Side-chain replacements in a minibinder against a bacterial fertility inhibition protein

The target was a fertility inhibition protein from bacteria, and the binder was a helical miniprotein of 84 residues.

Target sequence: MMFWNRNKKEKAAAGNEKNRFDHLLSVAEKLPVEALPDLIRAIVRPVQSDFLLAVAEEGTDARPDMTPQEFFFEGLIQVQSYEKMKEGELDGADYPLSLASDMVLPWPWSLTRYIDNVSHIGTRKGRPWKQDKINHYVDLWLPWRIGFVRGGNHSITAGILAGEGTVIPEHVYDMSWLFELVRTDGNHWFVDGQKAEAVKSGRSAAVFEIGRLLTEGAKNG

Starting binder sequence: MDEELRRYIALVDKGNPTDEEMKRMLDFLIERAEEIRAARRRGEPSGLSPDRIHDLQFLLGYLQGKPKVDPDILEQINDTFSRH

Folding the sequences together gives this model.
């Protein structure tokens, strides 16, 4: 009884993620290419919110398990090529990120640092958020324009919550080469045409494929 | 150091480093950070090119997502690499 009930719930959850994926892609396909970044931000915003809240809600080390490298899927690391990332690297100075509006994903872990940074950082609190290039590091992944925080997680969290600040990314990677190797149908990820792991997040799968549409739209002008 | 750095990058690119391999990577990064900090205390350049710093930052980024690694240590190392 308990075993088959659990398996049925897992299949129902997978079906819900597939439905979410399909509906998001249906919307994306009806949008002009210039609007696709807005849809990506809408999908990623709940993920950003979860990252921003976990420590405040549940305490130190309560951050979500999802790492920046696993944002799309766990097996992405096996497809990642450092050499290809370096070949596609762009100048961070051309890609300033607004903490108020861009999808910068900090991953705070310390309740003490959370309280301290949120208490003191922000124009309303007398300390406007400013990038400290020694402490604030963001890697930007294109075409999705998602910023993964490598350093300054609590300070960047405070900036996002205060709705202010600009970050020059440390590295900007054009990851569009992934689209030649990876795709998803909302049920499974496929690597080099071979079925790989099941989709755990229909949102993450949708973001990936919307990036493909964005890249294809840019080429067609 | 270039050879060891290349081996760790290849290990990450291949995927699925063991816990022991990740611990060795972390120790390697700690040692590189200590060397940079020591050079800074002496008022000397670290001797590391921007490309090597980028390589070290790539390895560090991989470790940032691992629950077995103290995030405070990782941020201290990252602060050191970025001050280069």
């Amino acid at each position: 009884m308990m075993f088959w009930n659990r398996n049925k719930k897992e299949k129902a959850a997978a079906g819900n993620e597939k439905n979410r994926f399909d509906h998001l892609l249906s919307v994306a396909e009806k949008l002009p290419v210039e609007a696709l970044p807005d849809l990506i931000r809408a999908i990623v915003r709940p993920v950003q919110s979860d990252f921003l809240l976990a420590v405040a809600e549940e305490g130190t080390d309560a951050r979500p398990d999802m790492t920046p490298q696993e944002f799309f899927f766990e097996g992405l690391i096996q497809v990642q090529s450092y050499e290809k990332m370096k070949e596609g690297e762009l100048d961070g100075a051309d890609y300033p990120l607004s903490l108020a509006s861009d999808m910068v994903l900090p991953w705070p872990w310390s309740l003490t640092r959370y309280i301290d940074n949120v208490s003191h950082i922000g124009t309303r609190k007398g300390r406007p958020w400013k990038q400290d290039k020694i402490n604030h590091y963001v890697d930007l992944w294109l075409p999705w324009r998602i910023g993964f925080v490598r350093g300054g997680n609590h300070s960047i969290t405070a900036g996002i919550l205060a709705g202010e600040g600009t970050v020059i990314p440390e590295h900007v990677y054009d990851m569009s080469w992934l689209f030649e190797l990876v795709r998803t149908d909302g049920n499974h990820w496929f690597v080099d045409g071979q079925k790989a792991e099941a989709v755990k997040s229909g949102r993450s799968a949708a973001v990936f494929e919307i990036g493909r549409l964005l890249t294809e739209g840019a080429k067609n002008g | 150091m270039d050879e060891e750095l290349r081996r760790y990058i290849a290990l990450v690119d291949k995927g699925n480093p063991t816990d022991e391999e990740m611990k060795r990577m972390l120790d390697f990064l700690i040692e590189r950070a200590e060397e940079i900090r020591a050079a800074r205390r002496r008022g000397e350049p670290s001797g590391l090119s921007p490309d090597r710093i980028h390589d070290l930052q790539f390895l560090l980024g991989y470790l940032q997502g691992k629950p077995k690694v103290d995030p405070d240590i990782l941020e201290q190392i990252n602060d050191t690499f970025s001050r280069h």

The site on the target combined aromatic side chains, including Tyr82, Trp109, Tyr137 and His171, with charged ones, including Glu89, Arg113, Arg150 and Glu170. The binder faced it with helices 1, 3 and 4. All structures and outcomes described here are computed predictions, plausible but untested by experiment. Each variant was made from, and compared with, the best design so far, called the reference.

1. His54Glu with Ser82Thr gave a far poorer predicted binder. In the reference, His54 on helix 3 hydrogen-bonded to the target's His171 and Tyr173, while Ser82 on helix 4 rested against the target's Ile134 and Tyr137. The variant could not be placed reliably. A new carboxylate near the target's Glu89 may have been repelled, although the threonine could also have contributed.

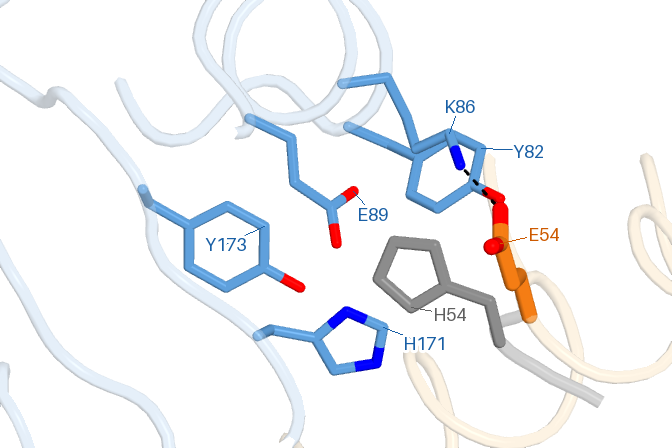
His54Glu near target Tyr82, Lys86, Glu89, His171 and Tyr173, with the old side chain in gray, the new one in orange and target residues in blue. The close-ups each come from a single predicted structure, whose polar contacts are dashed; the text follows the consensus of the predictions, so the two can differ.

2. With Lys14Glu and Leu60Val, computed binding went down sharply, and no dependable binding position emerged. Lys14 on helix 1 had only grazed the target's Gln78, and Leu60 on helix 3 had made no lasting contact with the target. The contacts therefore did not explain the loss.

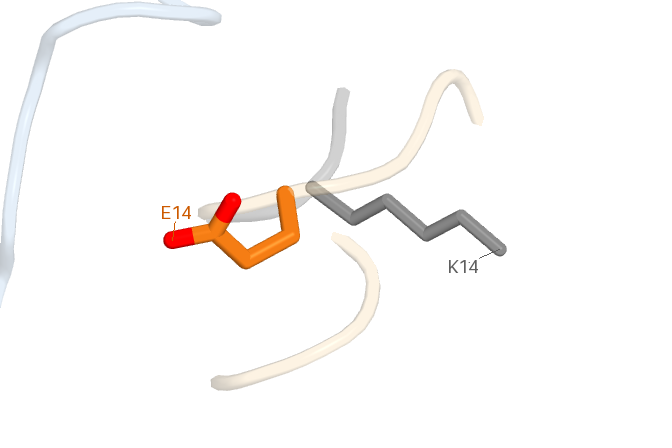
Lys14Glu, laid onto the reference pose, with no target residue close enough to be drawn.

3. Asp13Gln and Gly65Glu together ranked far lower. Asp13 on helix 1 had lain against the target's Ser81 and Tyr82 and hydrogen-bonded to the backbone of that tyrosine. Gly65 on helix 3 had brushed the target's Thr67 and Trp107. The variant's placement was uncertain, but the longer, neutral glutamine may have been unable to reproduce the aspartate's backbone bond.

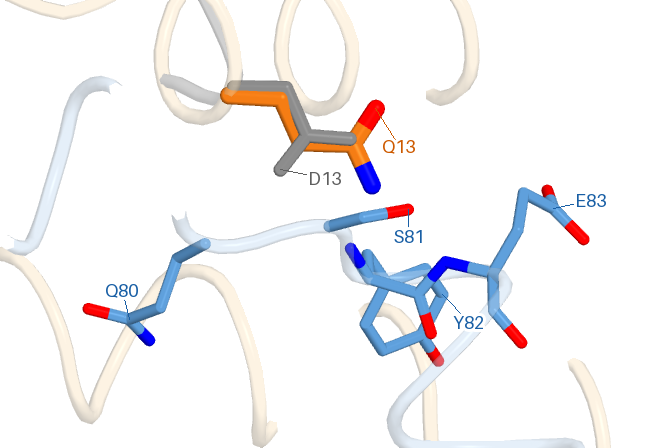
Asp13Gln, laid onto the reference pose, beside target Gln80, Ser81, Tyr82 and Glu83.

4. Gln57Glu with Ser82Arg was predicted to boost binding greatly. Gln57 on helix 3 had hydrogen-bonded to the target's Glu170 and His171. Glu57 instead packed against and hydrogen-bonded to the target's Tyr137, while its backbone bonded to the target's Arg150. Arg82 kept the serine's packing partners and added a salt bridge to target Glu170 and a hydrogen bond to the backbone of target Lys133. Glu170 thus exchanged a neutral partner for a positive one, a plausible source of the gain, though neither replacement was tested alone. This variant became the reference.

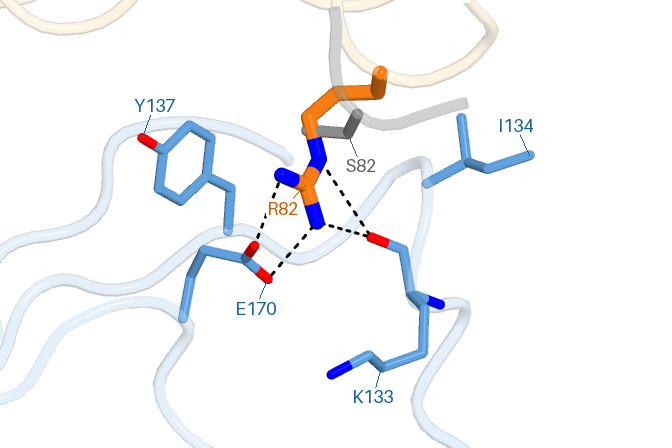
Ser82Arg among target Lys133, Ile134, Tyr137 and Glu170.

5. Gly15Ala and Glu75Met were predicted to destabilize the complex severely, leaving its arrangement unresolved. Gly15, in a loop, had scarcely reached the target's Ile77. Glu75 on helix 4 had packed against the target's Trp109 and formed a salt bridge with its Arg113. Methionine can cover an aromatic ring but cannot pair with a positive charge, so the loss of that bridge was a likely contributor.

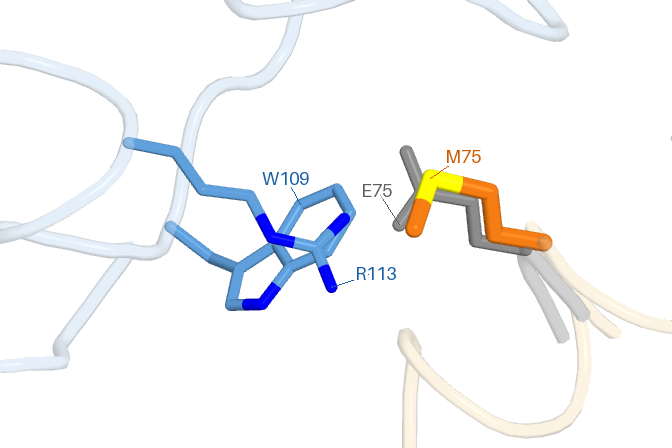
Glu75Met beside target Trp109 and Arg113.

6. Computed binding fell steeply with Glu57Ser and Pro71Lys, and the model found no convincing complex. Serine was probably too short to keep the glutamate's contacts with target Tyr137. Pro71 on helix 4 had nestled against the target's Arg63 and Trp109, and lysine put a flexible, positive chain where that compact ring had been. Either replacement could have been responsible.

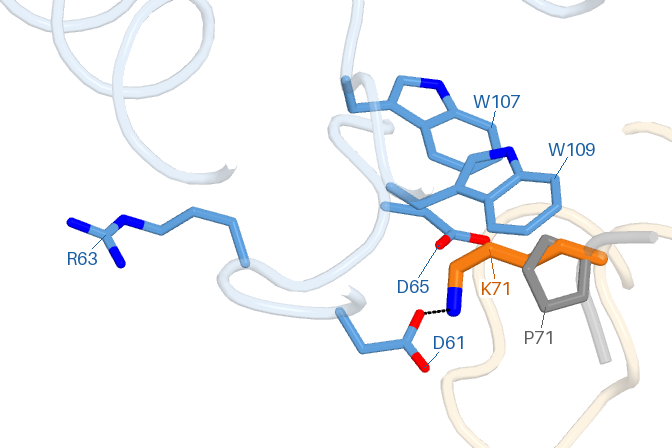
Pro71Lys near target Asp61, Arg63, Asp65, Trp107 and Trp109.

7. The variant carrying Ile9Val and Glu75Val was a much poorer predicted binder, with no well-defined orientation on the target. Ile9 on helix 1 had packed against the target's Tyr82, and valine offered one carbon less to do so. At position 75, valine removed the charge that paired with target Arg113 and introduced a branched side chain less suited to a helix.

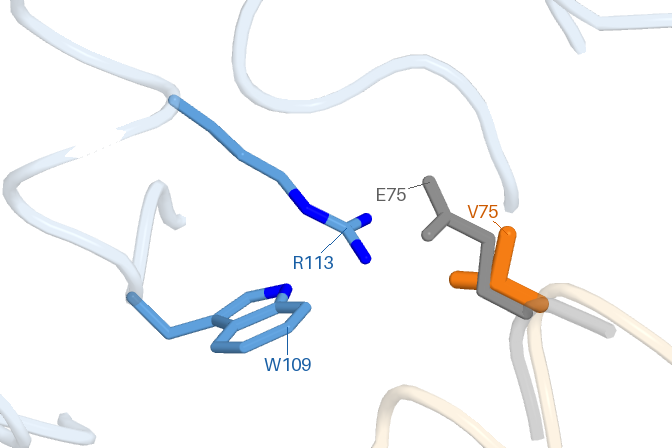
Glu75Val beside target Trp109 and Arg113.

8. Glu57Ala, made alone, ranked far lower, and the binder no longer settled into a reliable position. Alanine could still in principle offer its backbone to target Arg150, but it had no carboxylate to hydrogen-bond to target Tyr137 and little surface to pack against it. As the only replacement, it showed that the prediction depended on the side chain at position 57.

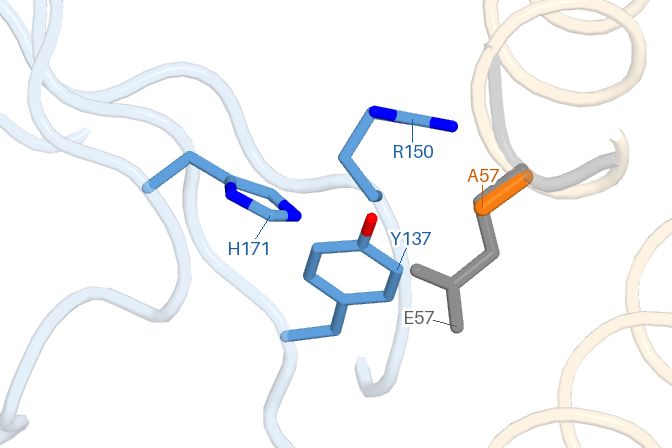
Glu57Ala, laid onto the reference pose, near target Tyr137, Arg150 and His171.

9. His54Arg, on its own, was predicted to stabilize the complex. In the reference, His54 hydrogen-bonded to the target's Tyr82, Glu89 and His171 and packed against both rings. Arg54 kept the packing on His171, formed a salt bridge with Glu89, and reached the target's Lys86 and Tyr173, hydrogen-bonding to the latter. A full positive charge opposite Glu89 probably outweighed the packing that binder positions 54 and 55 lost on target Tyr82. The arginine was carried forward in the new reference.

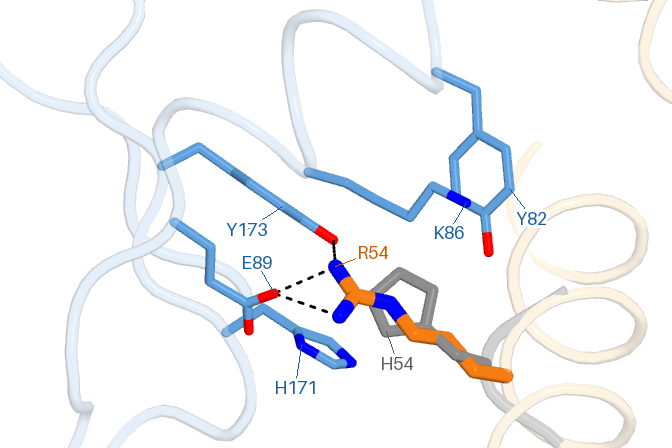
His54Arg among target Tyr82, Lys86, Glu89, His171 and Tyr173.

10. Asp72Arg with Arg82Pro was predicted to diminish binding greatly, and no trustworthy complex was obtained. Asp72 on helix 4 had packed against and hydrogen-bonded to target Trp109 and formed a salt bridge with target Arg113, so an arginine there set like charges together. Proline at 82 gave up the bridge to target Glu170 and the bonds to the backbone of target Lys133 and Ile134, and may also have distorted the helix.

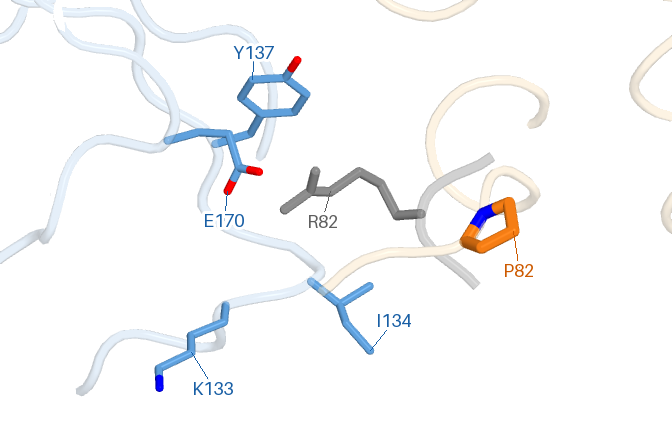
Arg82Pro, laid onto the reference pose, near target Lys133, Ile134, Tyr137 and Glu170.

11. Phe58Tyr and Gly65Tyr left computed binding essentially unchanged. On helix 3, Tyr58 packed against target Tyr82 as the phenylalanine had. Where glycine had made only glancing contact, Tyr65 spread over the target's Met66, Thr67, Pro68 and Trp107 and hydrogen-bonded to the backbone of its Val149. The bulky ring was accommodated, but a larger interface did not bring a higher rank, and neither replacement was kept.

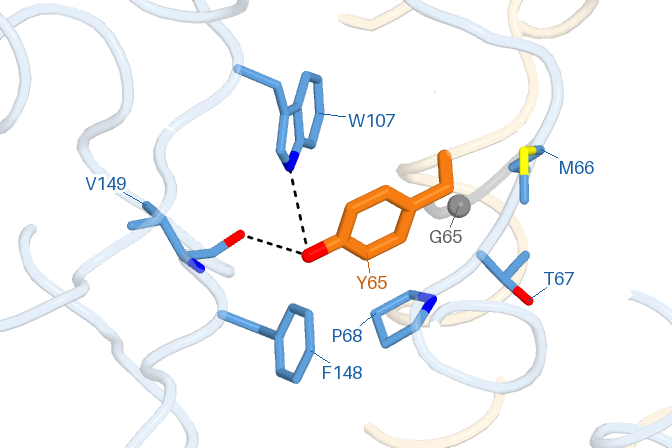
Gly65Tyr beside target Met66, Thr67, Pro68, Trp107, Phe148 and Val149.

12. Arg54Pro combined with Pro71Thr ranked far below the reference and could not be positioned with confidence. Proline at 54 could not supply the salt bridge to target Glu89 or the hydrogen bond to target Tyr173, and it risked bending helix 3. Threonine at 71 also removed the ring that had lain against target Arg63 and Trp109.

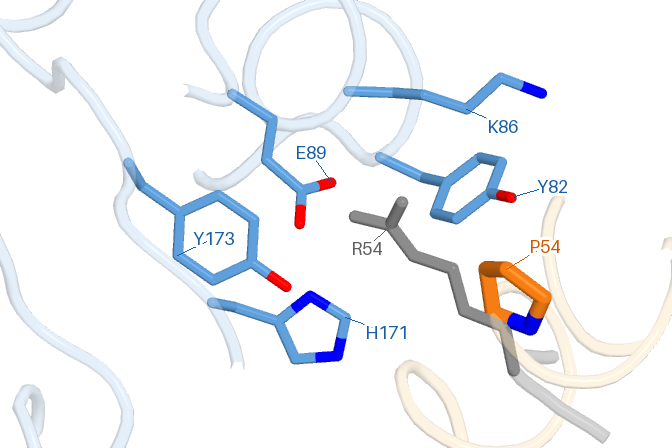
Arg54Pro near target Tyr82, Lys86, Glu89, His171 and Tyr173.

13. Gln64Lys and Arg82Tyr made a far poorer predicted binder, whose placement was in doubt. Gln64 on helix 3 had hydrogen-bonded to both the backbone and the side chain of target Arg150. Lysine cannot accept a hydrogen bond through its side chain and may have been repelled by that arginine. Tyrosine at 82 offered packing surface but no charge for target Glu170.

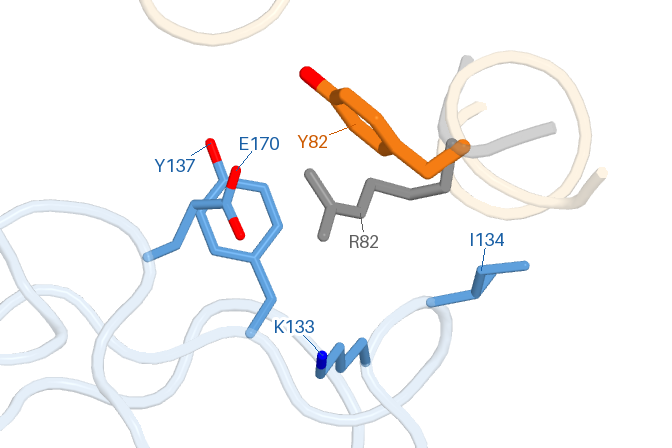
Arg82Tyr, laid onto the reference pose, near target Lys133, Ile134, Tyr137 and Glu170.

14. Phe58Ile with Glu75Tyr sent computed binding sharply down, without yielding a credible arrangement. Isoleucine removed the aromatic ring that had packed against target Tyr82. Tyrosine at 75, like methionine and valine before it, could not form a salt bridge with target Arg113. Together these variants suggested a need for an acid at 75, although each carried a second replacement.

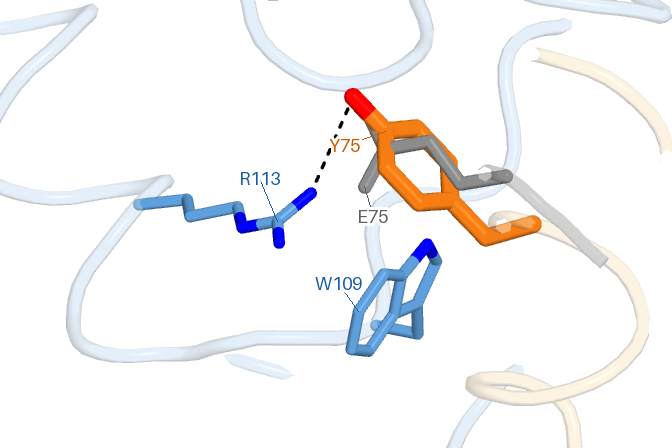
Glu75Tyr beside target Trp109 and Arg113.

15. Pro71Ala and Arg83Gln were predicted to destabilize the complex markedly. The binder still had a defined position, in which Ala71 touched target Trp109 but had lost the proline's contact with target Arg63. Gln83, near the end of helix 4, packed against target Ile134 as the arginine had. So small a change in contacts hardly accounted for the drop; the lost rigidity of proline or the lost positive charge may have mattered.

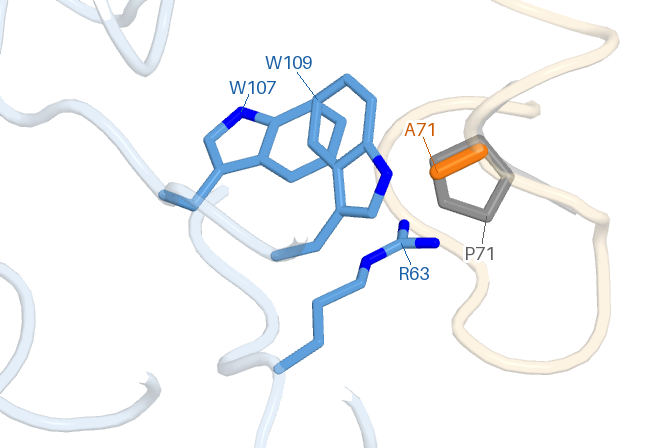
Pro71Ala near target Arg63, Trp107 and Trp109.

16. Gly61Asp paired with Pro71Ala ranked much lower, and its binding position was indeterminate. Gly61 on helix 3 had lain just within reach of target Arg150. An aspartate might have paired with that arginine, but might equally have crowded it. Because alanine at 71 again thinned the packing against target Arg63 and Trp109, the aspartate's own effect remained unknown.

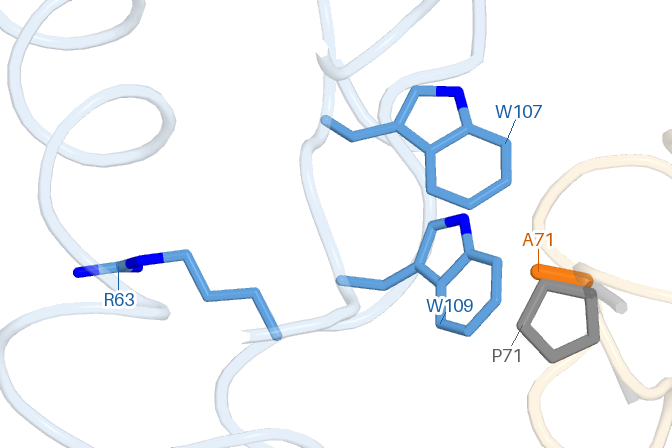
Pro71Ala near target Arg63, Trp107 and Trp109.

17. Glu57Asp with Phe58Tyr gave a better predicted binder. Asp57 preserved the glutamate's contacts with target Tyr137 and Arg150 and added a salt bridge to that arginine, apparently because the shorter side chain positioned its carboxylate more suitably. Tyr58 stayed against target Tyr82 and gained a hydrogen bond to target Gln80. The binder's Asp55 and Gln64 also gained packing on target Tyr82 and Arg150, respectively. Phe58Tyr had brought no gain in variant 11, which hinted at a role for the aspartate, but it had lacked the Gln80 bond there, so the credit could not be divided. Both replacements were kept.

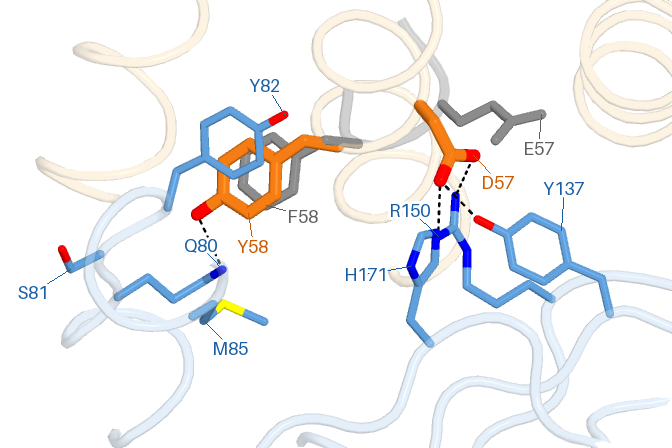
Glu57Asp and Phe58Tyr among target Gln80, Ser81, Tyr82, Met85, Tyr137, Arg150 and His171.

Variant 17 was the best design overall. It differed from the start by His54Arg, Gln57Asp, Phe58Tyr and Ser82Arg, ranked far higher, and had a confidently modelled interface.

Final binder sequence: MDEELRRYIALVDKGNPTDEEMKRMLDFLIERAEEIRAARRRGEPSGLSPDRIRDLDYLLGYLQGKPKVDPDILEQINDTFRRH

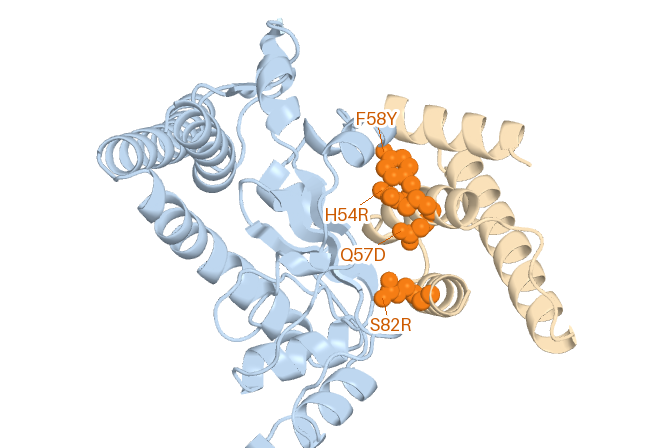
The final complex, with the target in pale blue, the binder in pale orange and the side chains that differ from the start as orange spheres.

For this target, the predictions favored matched charges supported by packing against aromatic rings. The clearest evidence, from single replacements, was for arginine at binder position 54, facing target Glu89, and an acid at 57, beside target Tyr137 and Arg150. Paired replacements also supported arginine at 82, opposite target Glu170, and acids at 72 and 75, against target Trp109 and Arg113.

Around these charges, the favored design kept proline at 71, glutamine at 64 to hydrogen-bond to target Arg150, and Ile9, Asp13, Asp55 and an aromatic residue at 58 around target Tyr82. The predictions argued against shrinking position 57 to alanine and, less directly, against neutralizing or reversing the paired charges, replacing Pro71, or introducing proline at 54 or 82. Extra bulk at 65 was tolerated but brought no evident predicted benefit.